# Minibinder variants against an archaeal Lrp/AsnC ligand binding domain-containing protein

Target sequence: MVILNIFTETRKLDKVAEDLANLPEIIDVYEVTGEYDIFALAGVDDIVSVRNLLKNKILKIDGIRSTVTSVILHTIKKDGKRVYE

Starting binder sequence: SLPPKEQIEALAKRVGRELEAEDEKIEIRNVFLDPDAGPDQAIAVVELKKPVSAATMARIQRRFGAVPRLGERHGIKGDILLPVVPN

All structures and binding effects described here come from computation rather than measurement.

## Asp36Thr

Asp36Thr is expected to leave affinity about the same, and the starting design remains the running best. The binder's loop residue Asp36 only grazes target Lys55, whereas threonine hydrogen-bonds to it. Binder Asp34 and Ala37 lose their contacts with that lysine, which may cancel the gain.

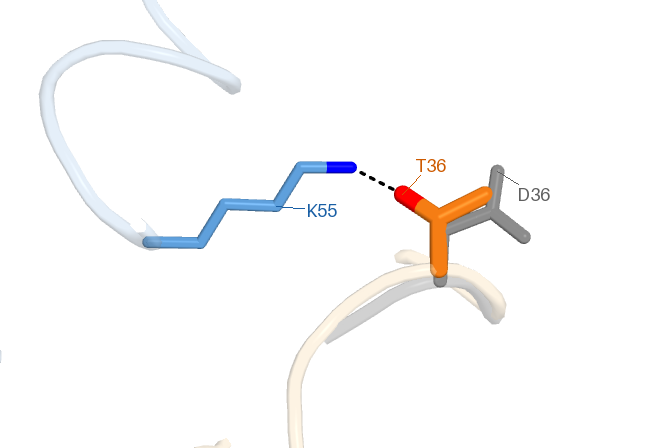
Asp36Thr beside target Lys55, with the old side chain in gray, the new one in orange and target residues in blue. The close-ups each come from a single predicted structure, whose polar contacts are dashed; a bond that most other predictions lack is treated as absent in the text.

## Gly78His

Gly78His gives a poorer predicted binder and is dropped. This position in the binder's third strand keeps its backbone hydrogen bond to target Thr67, but the ring adds no contact. Binder Arg69 loses target Phe7 and Glu35, and binder Ala37 loses target Lys55. Histidine may fit poorly beside the paired strands.

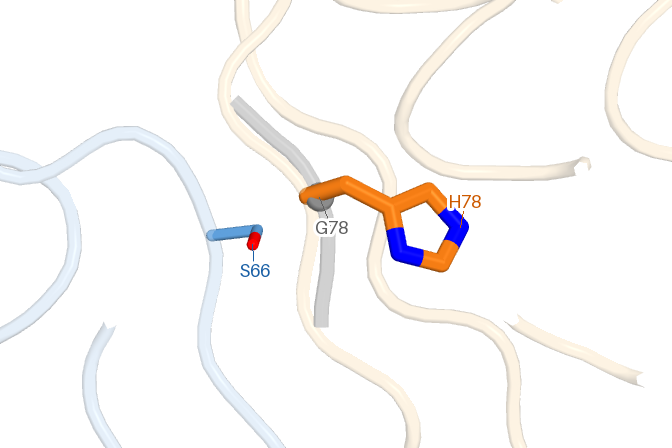
Gly78His with target Ser66.

## Ala37Phe + Leu81Phe

This pair is expected to hurt and is not kept. In the binder's loop, Phe37 extends alanine's contact with target Lys55 to Arg51 and Leu54, while on the third strand Phe81 trades target Arg51 for Val71. Polar contacts rearrange, and binder Ile43 loses target Leu54 and Lys55. The rings may crowd out existing packing, though their separate effects are unknown.

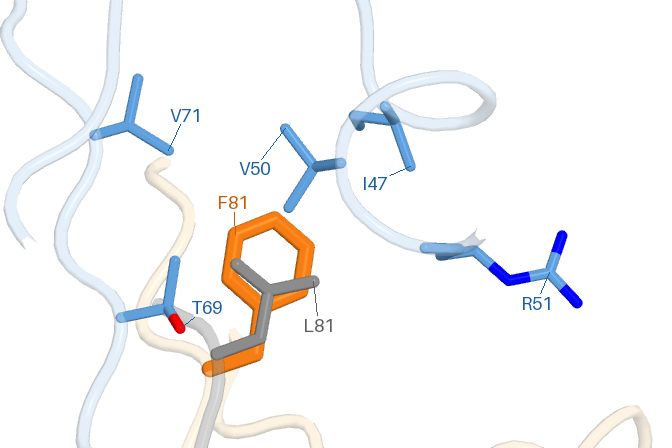
Leu81Phe among target Ile47, Val50, Arg51, Thr69 and Val71.

## Gln61Ser + Asp79Arg

Gln61Ser + Asp79Arg is expected to reduce affinity sharply and is discarded. In the running best, Gln61 on the binder's second helix hydrogen-bonds to target Ser70, and Asp79 on its third strand bonds to target Thr67 and Thr69. The variant has no reliably modelled binding mode. Serine may be too short, or arginine too long, to preserve these bonds.

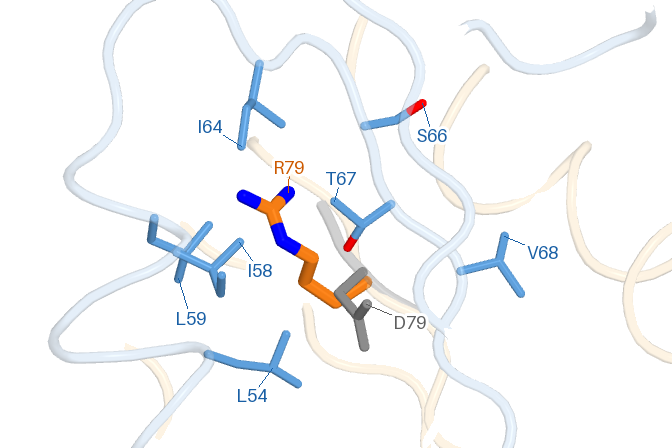
Asp79Arg near target Leu54, Leu59 and Thr67.

## Gly65Arg

Gly65Arg is expected to enhance affinity and becomes the running best. Glycine on the binder's second helix hardly reaches target Tyr36, but arginine lies against target Phe7. Binder Arg69 gives up target Phe7 and Glu35, and binder Ala37 leaves target Lys55. The new arginine plausibly covers the aromatic ring better, and replacing glycine may also steady the helix.

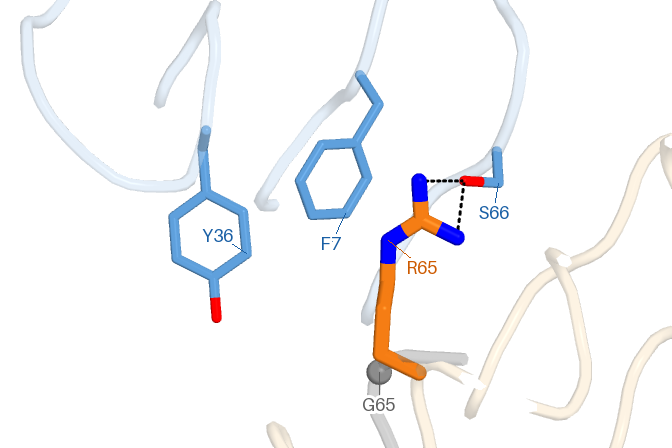
Gly65Arg with target Phe7, Tyr36 and Ser66.

## Ile43Glu + Arg65Gln

With Ile43Glu + Arg65Gln, the design is a far poorer predicted binder, so neither change is kept. Ile43 on the binder's second strand rests against target Leu54, Lys55 and Leu59; glutamate touches Arg51 and Leu54 instead. Binder Gln65 exchanges packing on target Phe7 for hydrogen bonds to Glu35 and Tyr36. Both changes sacrifice nonpolar contact, and the charge beside Leu54 may add to the cost.

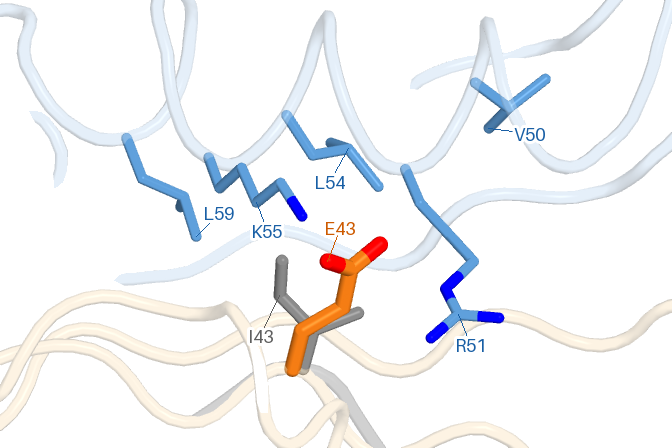
Ile43Glu near target Arg51, Leu54, Lys55 and Leu59.

## Pro68Leu + Gly78Val

Together these changes are expected to help, and both enter the running best. Leu68 on the binder's second helix keeps proline's contact with target Ser66 and also reaches Phe7. Binder Val78 retains the backbone bond to target Thr67, and its neighbor Lys77 gains packing on target Ile64. Leucine suits helices and valine suits strands, so either may stabilize the bound shape.

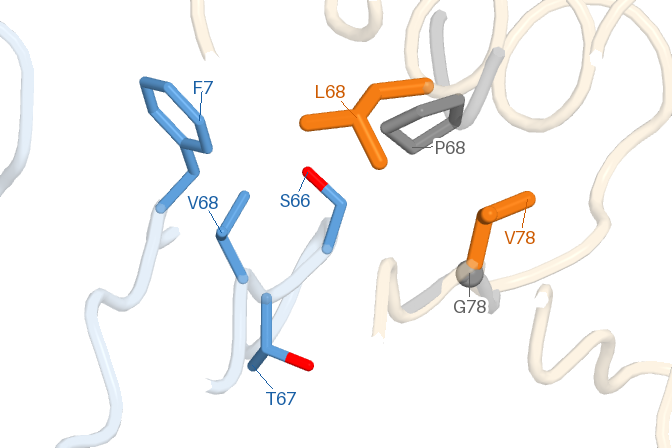
Pro68Leu and Gly78Val with target Phe7, Ser66, Thr67 and Val68.

## Glu72Val + Lys77Leu

The predicted affinity falls with Glu72Val + Lys77Leu, and the running best stands. Valine on the binder's second helix cannot form glutamate's salt bridge to target Arg65. On the third strand, Leu77 packs more widely than lysine but cannot hydrogen-bond to the backbone of target Leu59 and Ile61. The added packing apparently fails to replace the polar contacts.

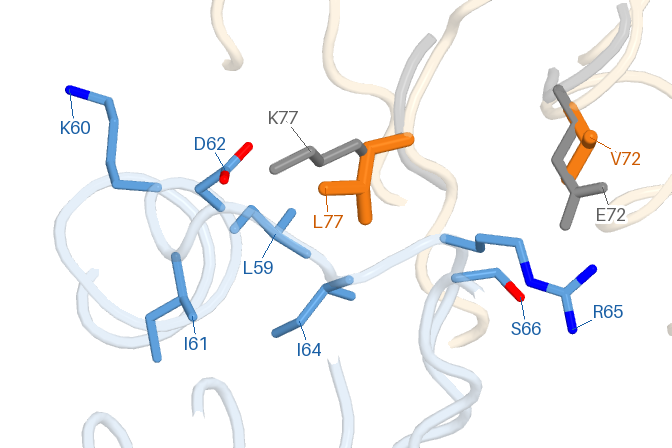
Glu72Val and Lys77Leu near target Leu59, Ile61, Ile64 and Arg65.

## Val45Asp + Lys77Tyr

This variant is a poorer predicted binder and is set aside. Val45 on the binder's second strand scarcely meets target Arg51; aspartate forms a salt bridge with it, but binder Asp34 and Leu81 lose that arginine. Binder Tyr77 rests on target Arg65 and abandons lysine's backbone bonds and packing. The new bridge seems merely to replace an old one while the lysine's contacts go unreplaced.

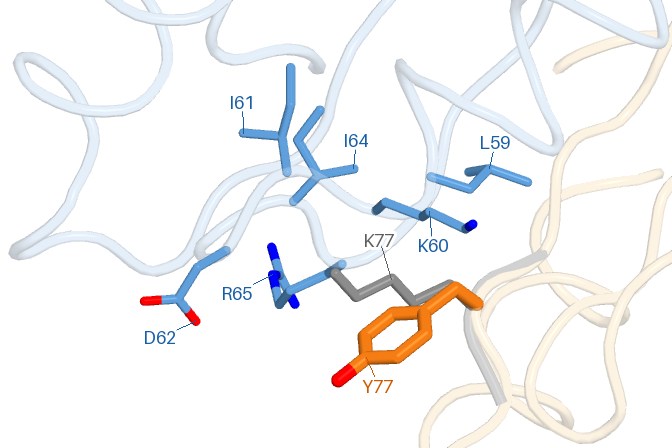
Lys77Tyr near target Leu59, Ile61, Ile64 and Arg65.

## Asp79Ser

Asp79Ser is expected to hurt and is not carried forward. Binder Ser79 still touches target Leu54 and Leu59 and hydrogen-bonds to Thr67, but the bond to Thr69 disappears. Aspartate's branched carboxylate probably spans the threonines in a way that a short hydroxyl side chain cannot.

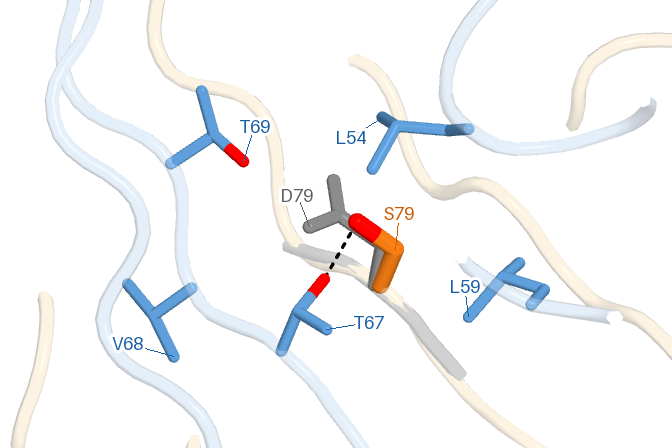
Asp79Ser with target Leu54, Leu59, Thr67 and Thr69.

## Asp79Tyr

A large loss of affinity is expected from Asp79Tyr, so the binder keeps aspartate. No dependable bound structure emerges. The ring is probably too bulky for the space between the target's Leu54 helix and Thr67 strand, consistent with the earlier variant containing arginine here.

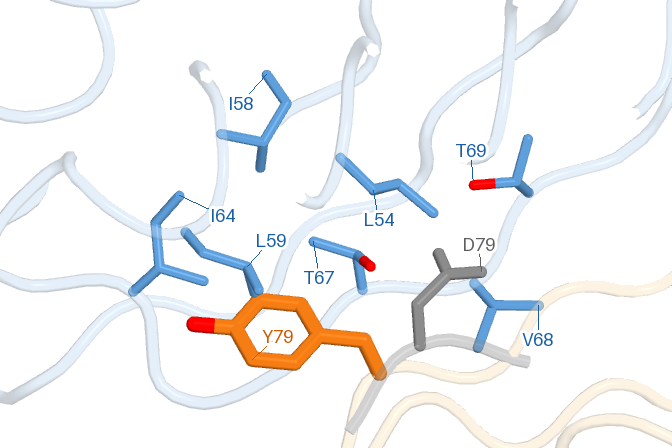
Asp79Tyr near target Leu54, Leu59, Thr67 and Thr69.

## Pro51Phe + Pro83Met

These loop changes make little difference to predicted affinity and are not adopted. Binder Phe51 touches target Leu73 as proline does. Binder Met83 keeps target Ile47 and adds Val71, to which binder Leu82 gains a backbone hydrogen bond. The contacts do not explain why no benefit follows.

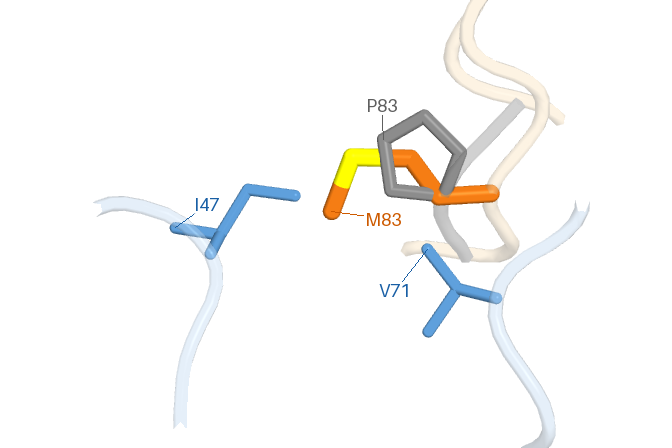
Pro83Met with target Ile47 and Val71.

## Glu24Ser

Glu24Ser is expected to be neutral, and the running best is unchanged. Neither side chain at this binder loop position makes lasting contact with the target.

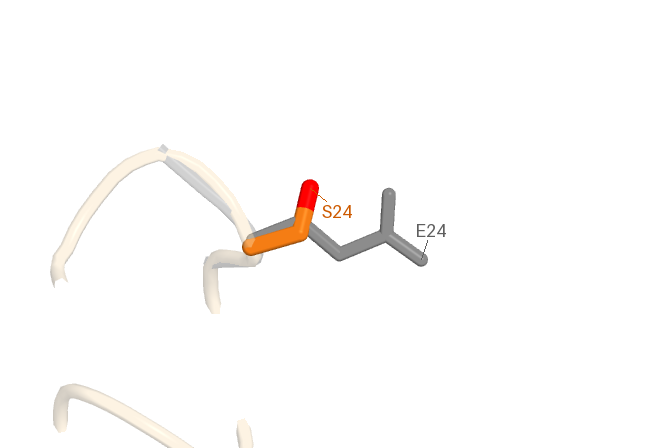
Glu24Ser, with no target residue close enough to be drawn.

## Arg65Lys

Arg65Lys is about as good a predicted binder as the running best, which keeps arginine. At this stage binder Arg65 both packs on target Phe7 and forms a salt bridge with Glu35. Lysine does the same, suggesting that a long chain with a positive tip is what counts.

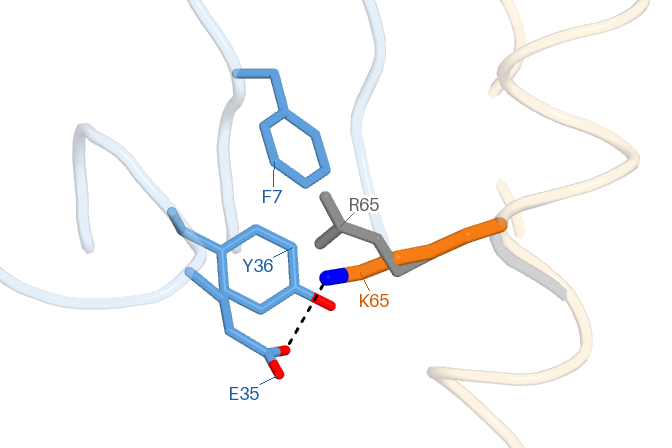
Binder Arg65Lys with target Phe7, Glu35 and Tyr36.

## Phe32Trp + Val78His

This combination is expected to reduce affinity greatly and is dropped. Trp32 on the binder's first strand packs on target Arg51, which phenylalanine only brushes, while binder Leu81 loses that contact. Binder His78 keeps the backbone bond to target Thr67, but neighboring Lys77 loses its bond to target Leu59 and its packing on Ile64. Histidine again looks ill suited here, although tryptophan may contribute.

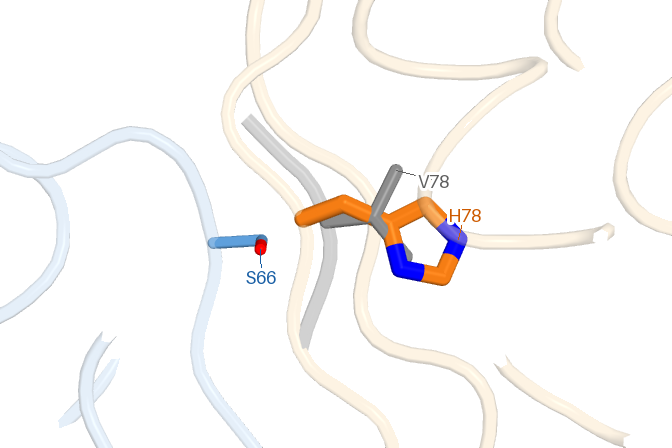
Val78His with target Ser66.

## Arg62Gln

No appreciable effect is expected from Arg62Gln, and it is not kept. Both residues on the binder's second helix only skim target Glu35, so the positive charge probably contributes little.

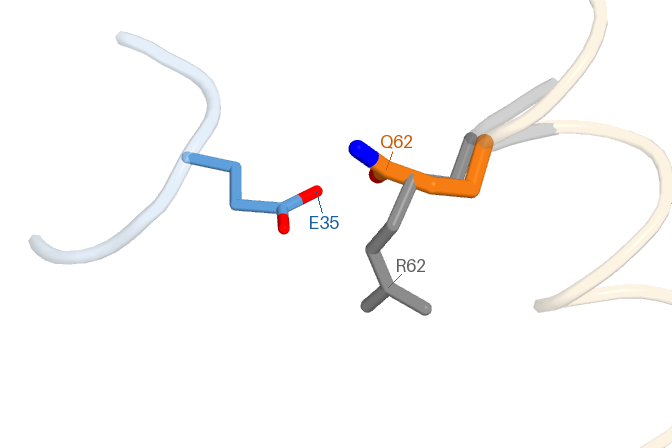
Arg62Gln with target Glu35.

## Glu72Gly

Glu72Gly leaves predicted affinity roughly level, and the running best stands. The binder loses its packing and salt bridge with target Arg65, which therefore appear dispensable. This points toward Lys77Leu as the cause of the loss with Glu72Val + Lys77Leu, although valine is never tested alone.

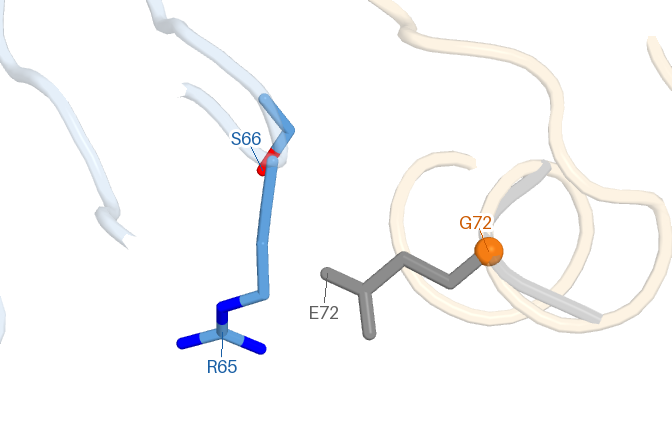
Glu72Gly with target Arg65 and Ser66.

## Final design

The best design carries Gly65Arg + Pro68Leu + Gly78Val. It is a far better predicted binder than the start, with a confidently modelled interface.

Final sequence: SLPPKEQIEALAKRVGRELEAEDEKIEIRNVFLDPDAGPDQAIAVVELKKPVSAATMARIQRRFRAVLRLGERHGIKVDILLPVVPN

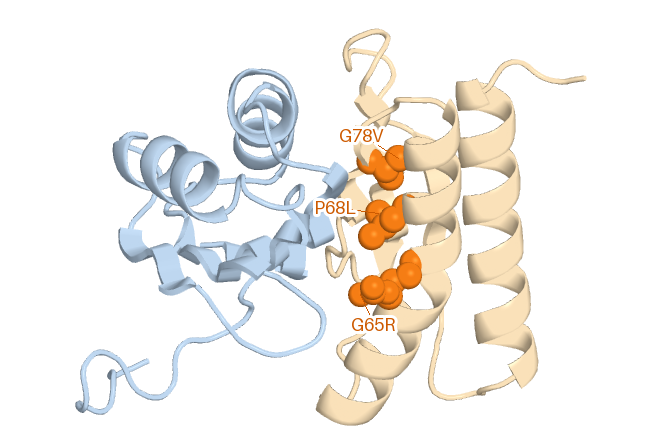
The final complex, with the target in pale blue, the binder in pale orange and the side chains that differ from the start as orange spheres.

## What the target wants from a binder

The predictions favor a binder strand, residues 78 to 82, that pairs with the target backbone at Thr67 and Thr69. Binder position 79 is best served by aspartate, which bonds to both threonines; serine does worse, and variants with bulky residues do far worse. Valine is accommodated at binder position 78, whereas histidine is best avoided. Lysine appears preferable at 77, where it reaches the backbone of target Leu59 and Ile61.

On the binder's second helix, the predictions favor covering target Phe7 with arginine or lysine at 65, which can also pair with target Glu35, and probably with leucine at 68. Against the target's helical surface from Ile47 to Leu59, they favor keeping binder Ile43 and Leu81, though this rests on paired changes. Added aromatic bulk or acidic groups near target Arg51 accompany lost contacts and poorer predicted binding. Binder positions 24, 36, 51, 62, 72 and 83 tolerate change, and an extra contact alone does not assure higher predicted affinity.